Tuning a minibinder against a putative glycosyl transferase

The binder covered a surface of strands, loops and adjoining helices on a putative glycosyl transferase from Gammaproteobacteria. Every structure and binding effect described here was predicted by computer, not measured.

Target sequence: MSALLQRQKRAQALPTPFVSVVCPTYNRREFLPYLLYIWQYQDYPADKRELIILDDSPASNADLIAMMSDPSQPNVRYIHSPERLVLGQKRNMLNELATGEYIICFDDDGLLRAE

Starting binder, 65 residues: GYEIEFDPENQILIMRVYEPDESGRYELQGEIIVYEKNGRTYINPYGSVYKSDIIEALREFLALR

Backbone model:
Amino acid sequence: MSALLQRQKRAQALPTPFVSVVCPTYNRREFLPYLLYIWQYQDYPADKRELIILDDSPASNADLIAMMSDPSQPNVRYIHSPERLVLGQKRNMLNELATGEYIICFDDDGLLRAE
Amino acid sequence: GYEIEFDPENQILIMRVYEPDESGRYELQGEIIVYEKNGRTYINPYGSVYKSDIIEALREFLALR
């Protein structure tokens, strides 16, 4: 079994690393449809990405997430904390949940411009 | 436009994204911080940035690290 076979395996591998997008949010229910819309239309392979939302609003927005989620679409996880958390805690919890090689954090007061 | 600052001691890249205002002066629109910890790469955009800026910041980080 030669180095040539190993070279062929390496040459056939595409560099599509798993990407986690994490979003801490608070009292921004109107933002969530926008986030899910741009998430759904990303051109990155659906099986190579995940979206994790940590929401520490007083009331859960899980109903909205469930209504807008498409089972044929990429991994979306929603976590509600009934306790108000500081931003650093939310980011740490999200980073521990993320499984990706690359982790992108979008705050709910930021705006990602469409291209 | 954008400016890139890379700290090789800490392996941190900062991209600052600028656009011209109505007077033609470039104003900071946002920034993107990229770093690696425990084998994972973290990309933290702040403010108003394009998806293409995020991709470029990651590409530059991988090239410079």

Initially, the binder's fourth strand paired with target Glu101, Ile103 and Cys105, while the following loop and helix reached target Arg113, Glu115, Gln42, Asp43 and Tyr102. Each trial mutated the incumbent, meaning the best design so far.

1. P45Y, Y46D and V49P lowered predicted affinity. Binder Pro45 had rested on target Ile104, Tyr46 had hydrogen-bonded to target Arg91, and Val49 had shared a backbone hydrogen bond with target Arg113. Proline lacks an amide hydrogen and may have disturbed that pairing, but the variant could not be placed reliably enough to tell.

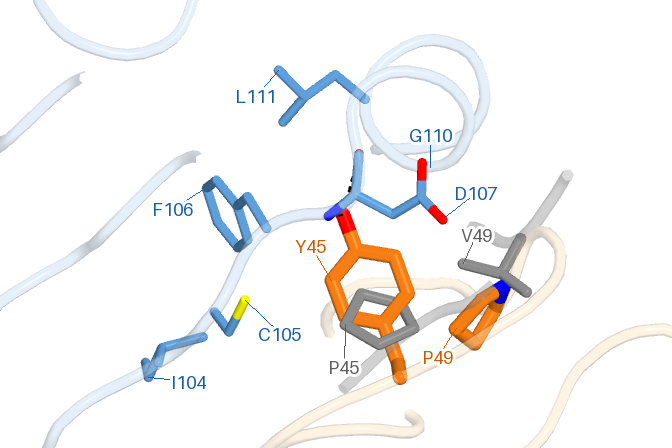
P45Y and V49P near target Ile104, Phe106 and Leu111, with old side chains gray, new ones orange and target residues blue. Each close-up shows one of several predicted models, with close polar atoms joined by dashes; some don't hold up in repeat predictions, and the text doesn't count them.

2. T41K, V49W and L62F left predicted affinity about the same. Binder Lys41 added a salt bridge to target Glu101, Trp49 reached target Phe106 and Leu112, and Phe62 made fuller contact with target Tyr102. Why these additions brought no gain was unclear, and they were not kept.

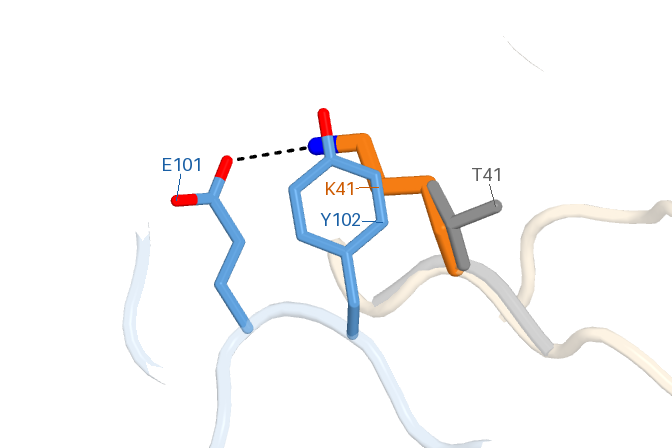
T41K beside target Glu101 and Tyr102.

3. With T41V and Y46K, the design was predicted to bind more tightly and became the incumbent. Binder Val41 kept the strand pairing and offered target Tyr102 a wholly nonpolar neighbor. Binder position 46 exchanged its hydrogen bond to target Arg91 for a salt bridge to target Asp107, although the arginine's like charge remained close. Either mutation could have supplied the gain.

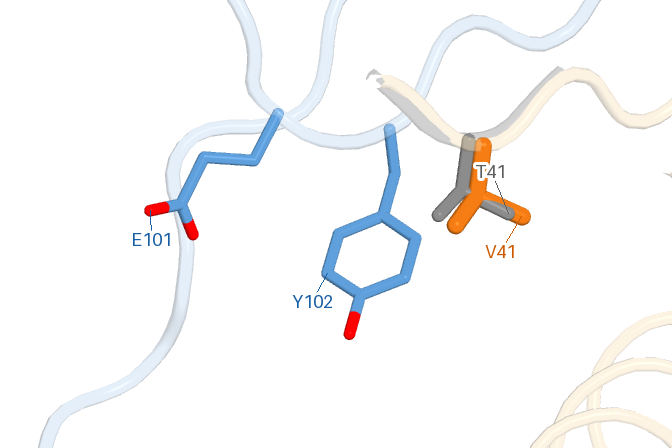
T41V beside target Glu101 and Tyr102.

4. Predicted affinity was lower after K46Y and Y50R. The salt bridge to target Asp107 disappeared, as did binder Tyr50's packing against target Arg113 and Glu115. Neither replacement found a lasting partner, and binder Gly47 lost its backbone bond to target Leu111, suggesting a looser loop.

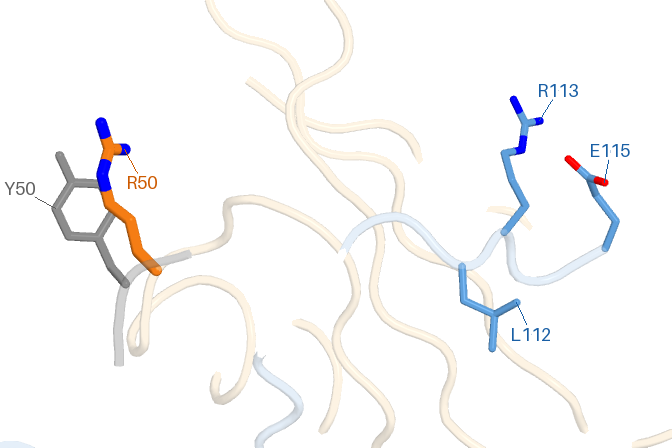
Y50R near target Leu112, Arg113 and Glu115.

5. The I43L, N44H and Y50N variant was predicted to bind more weakly. Binder Leu43 preserved the strand pairing but not isoleucine's packing against target Tyr102 and Ile104, and Asn50 only grazed target Glu115. A new contact between binder His44 and target Cys105 apparently did not compensate.

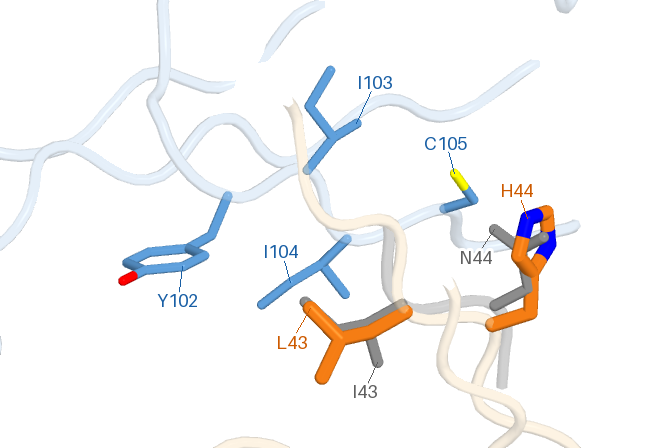
I43L and N44H along target Tyr102 to Cys105.

6. R40V and I54R made predicted affinity much lower. Binder Arg40 had hydrogen-bonded to the backbone of target Asn95, Ala98 and Gly100, which a valine side chain cannot do. I54R also put a charge where a nonpolar residue had brushed target Leu112. Both were plausible causes, but no dependable binding arrangement emerged.

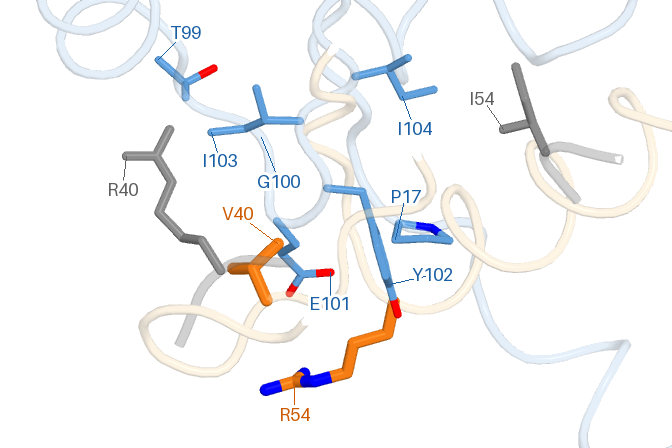
R40V and I54R laid onto the earlier design's pose, near target Pro17, Gly100 and Ile104.

7. S48Y, V49F and K51I gave higher predicted affinity, and all three were carried forward. Binder position 51 gave up its salt bridge to target Asp43 and settled against target Gln42 and Tyr44. Binder Tyr48 leaned on target Leu111, while Phe49 made little contact. Along the binder's helix, Ile54, Ile55 and Leu62 gained packing against target Ile104, Tyr44 and Tyr102, respectively. Better nonpolar seating of the helix probably outweighed the lost polar bonds.

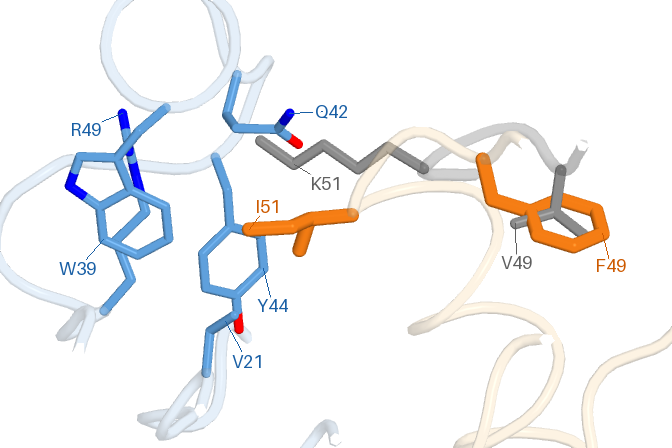
K51I and V49F, with the old binder laid onto the new pose, near target Trp39, Gln42 and Tyr44.

8. After I51T, I55V and L62M, predicted affinity was far lower. Binder Thr51 hydrogen-bonded to target Gln42, but neither it nor the shorter Val55 covered target Tyr44, and Met62 scarcely reached target Tyr102. Reduced packing against both rings was the likely cost.

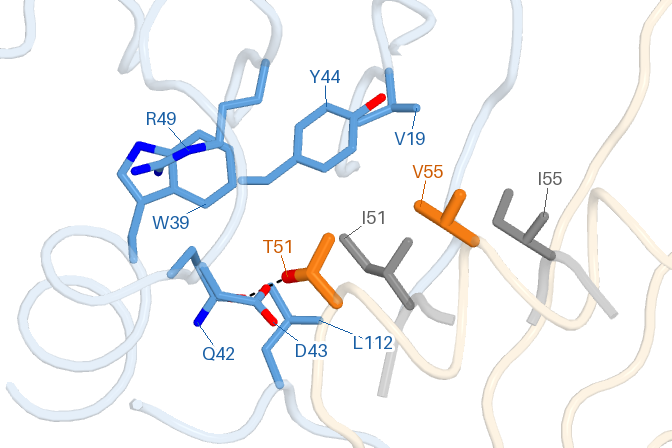
I51T and I55V near target Gln42 and Tyr44.

9. The design carrying L58N and L62V was predicted to bind much more weakly. Both binder leucines had lain against target Tyr102. Asn58 still touched it and added a hydrogen bond, but Val62 lost contact. New polar bonds to target Arg113 and Glu115 elsewhere did not rescue the design, suggesting that nonpolar cover on the ring mattered more.

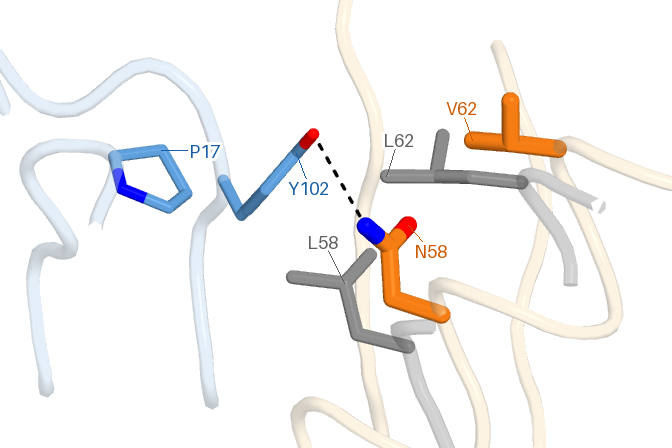
L58N and L62V near target Pro17 and Tyr102.

10. I43Q, I51L and R59Q sharply lowered predicted affinity. Binder Ile51 had contacted target Gln42 and Tyr44, and Arg59 had bonded to the backbone of target Pro15. Polar glutamine may have suited binder Ile43's place against target Tyr102 and Ile104 poorly, but the modelled complex was too uncertain to assign blame.

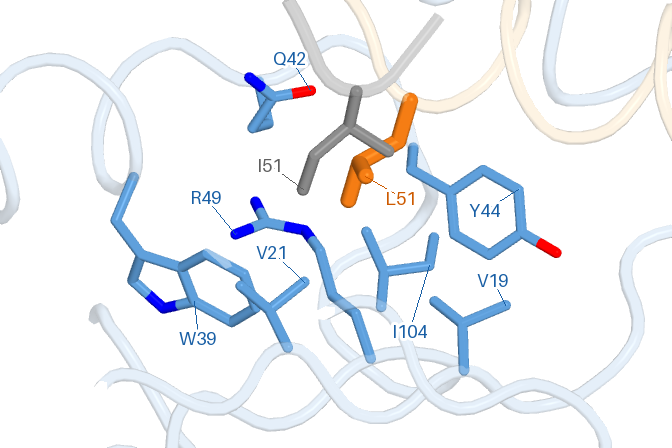
I51L among target Trp39, Gln42 and Tyr44.

11. Predicted affinity was essentially unchanged by I51V and L58I, so the incumbent stayed. Binder Val51 kept target Tyr44 as a partner and exchanged target Gln42 for Leu112, while Ile58 still met target Tyr102. Both positions seemed to tolerate another branched, nonpolar side chain.

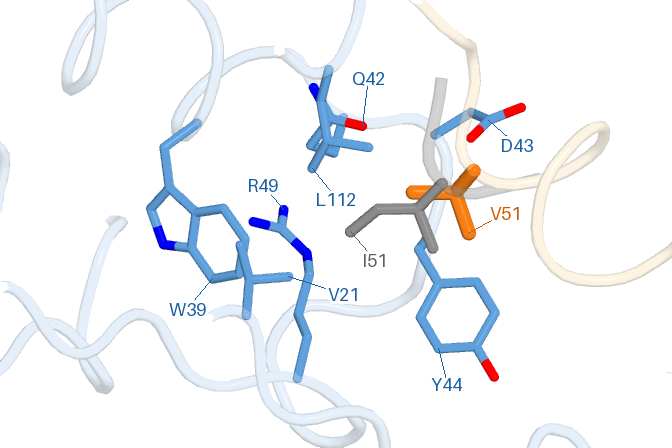
I51V near target Gln42, Tyr44 and Leu112.

12. Y50K and R59Y produced a new incumbent, predicted to bind more tightly. Binder Tyr50 had by then only skimmed target Gln42 and Asp43, whereas Lys50 lay along target Asp43 and Arg113 and formed a salt bridge with target Glu115. Binder Tyr59 replaced a hydrogen bond with packing against target Leu14, Pro15 and Pro17, a nonpolar patch suited to a ring. The binder also shifted, and its Glu56 met target Leu14, so the credit could not be divided.

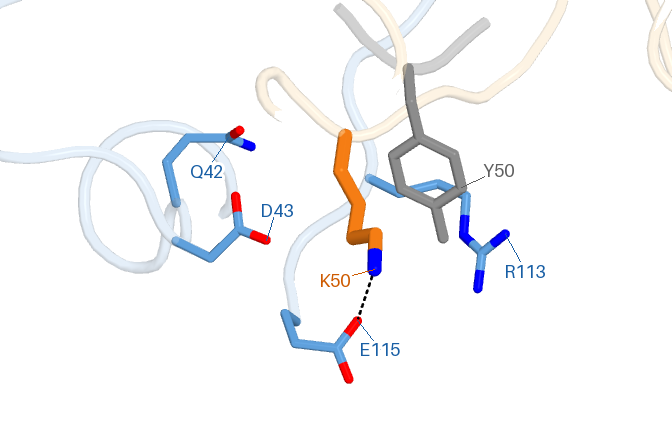
Y50K near target Asp43, Arg113 and Glu115.

13. I43L, E56I and L58K resulted in lower predicted affinity. Binder Leu43 held target Ile104 but lost target Tyr102, and Ile56 hardly reached target Leu14. Binder Lys58 still contacted target Tyr102, but Leu62 no longer did. Poorer cover of that ring may have outweighed packing gained elsewhere.

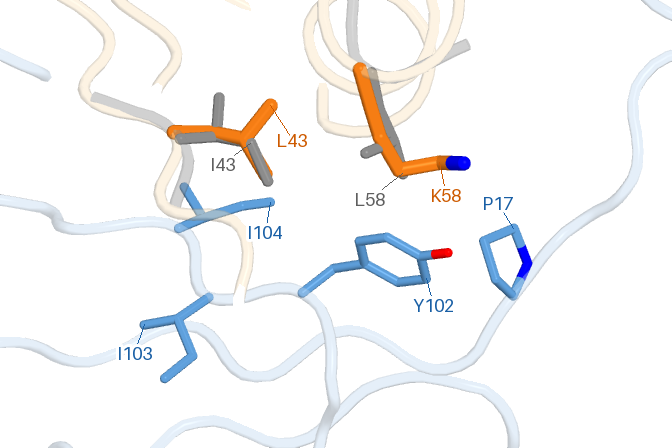
I43L and L58K around target Tyr102 and Ile104.

14. With R40E, I43V and K50R, the binder was predicted to bind far more weakly. Binder Glu40 could not donate arginine's hydrogen bonds to the target backbone, and neighboring Val41 lost its strand pairing, suggesting that this end had come loose. Binder Val43 also lost target Tyr102, while Arg50 moved the salt bridge to target Asp43 and sat near the like-charged target Arg113.

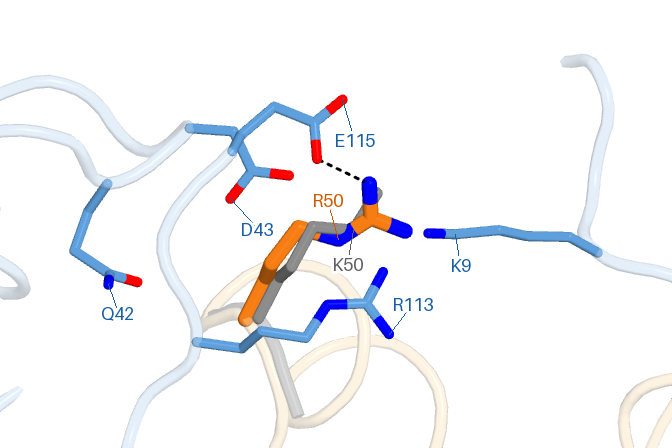
K50R near target Asp43, Arg113 and Glu115.

15. Y2D, L58I and E60N made no clear difference to predicted affinity and were dropped. The binder lost Tyr2's packing against target Arg7 and Glu60's salt bridge to target Arg10, while Ile58 stayed on target Tyr102. Those arginine contacts therefore appeared dispensable.

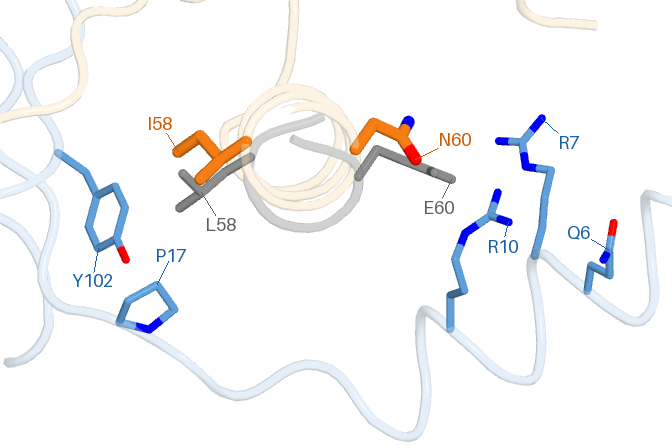
E60N and L58I near target Arg10 and Tyr102.

16. Predicted affinity held roughly level with Y48S, K50Y and I51L, leaving the incumbent in place. The binder lost its Tyr48 packing and the salt bridge to target Glu115, but Tyr50 met target Arg113 and Ala114, and Leu51 still covered target Tyr44. New backbone bonds to target Arg7 and Leu111 may have offset the losses.

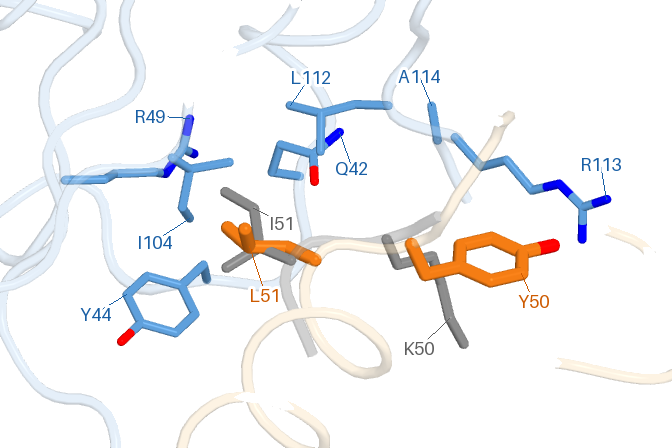
I51L and K50Y near target Tyr44, Leu112 and Arg113.

17. N44D and F49L lowered predicted affinity. Binder position 44 still only brushed target Cys105, and position 49 kept its backbone bonds to target Leu111 and Arg113, so local contacts did not explain the result. Elsewhere, hydrogen bonds were gained, but binder Lys50 and Glu56 lost packing against target Asp43 and Leu14, respectively.

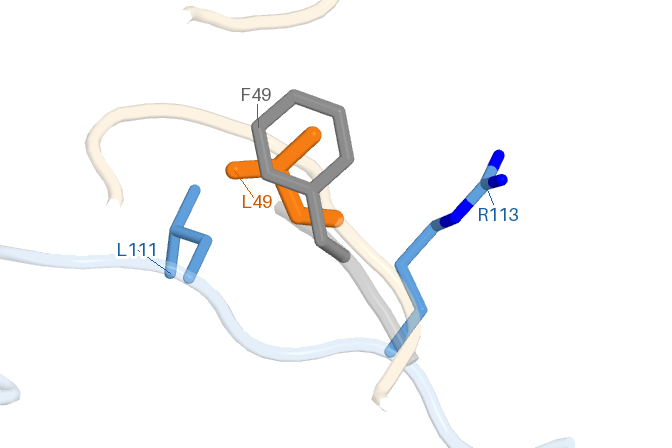
F49L beside target Leu111 and Arg113.

The best design overall came from trial 12. It carried T41V, Y46K, S48Y, V49F, Y50K, K51I and R59Y, had a confidently modelled interface, and was predicted to bind far more tightly than the start.

Final sequence: GYEIEFDPENQILIMRVYEPDESGRYELQGEIIVYEKNGRVYINPKGYFKISDIIEALYEFLALR

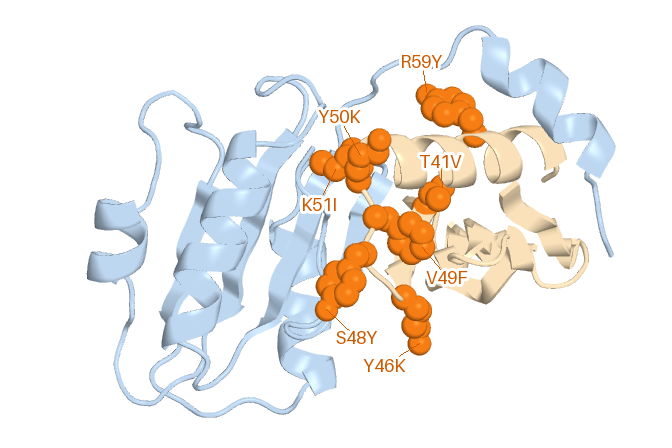
The final complex, with the target pale blue, the binder pale orange and side chains that differ from the start as orange spheres.

The predictions favored a binder strand paired with target Glu101, Ile103 and Cys105, with binder Arg40 bonding to the target backbone, Val41 against target Tyr102, and Ile43 spanning target Tyr102 and Ile104. They also favored a nonpolar helix face: binder Ile51 and Ile55 on target Tyr44, Leu58 and Leu62 on target Tyr102, and Tyr59 on target Leu14, Pro15 and Pro17. Valine or leucine at binder position 51 and isoleucine at 58 appeared in designs that held level. In the loop, the preferred arrangement had binder Phe49 backbone-bonded to target Leu111 and Arg113, and Lys50 paired with target Glu115.

Because mutations came in groups, the warnings are inferences. The predictions disfavored replacing binder Arg40 or Ile43, putting proline at 49, shortening 55 or 62, and placing polar or charged side chains at 51 or 58.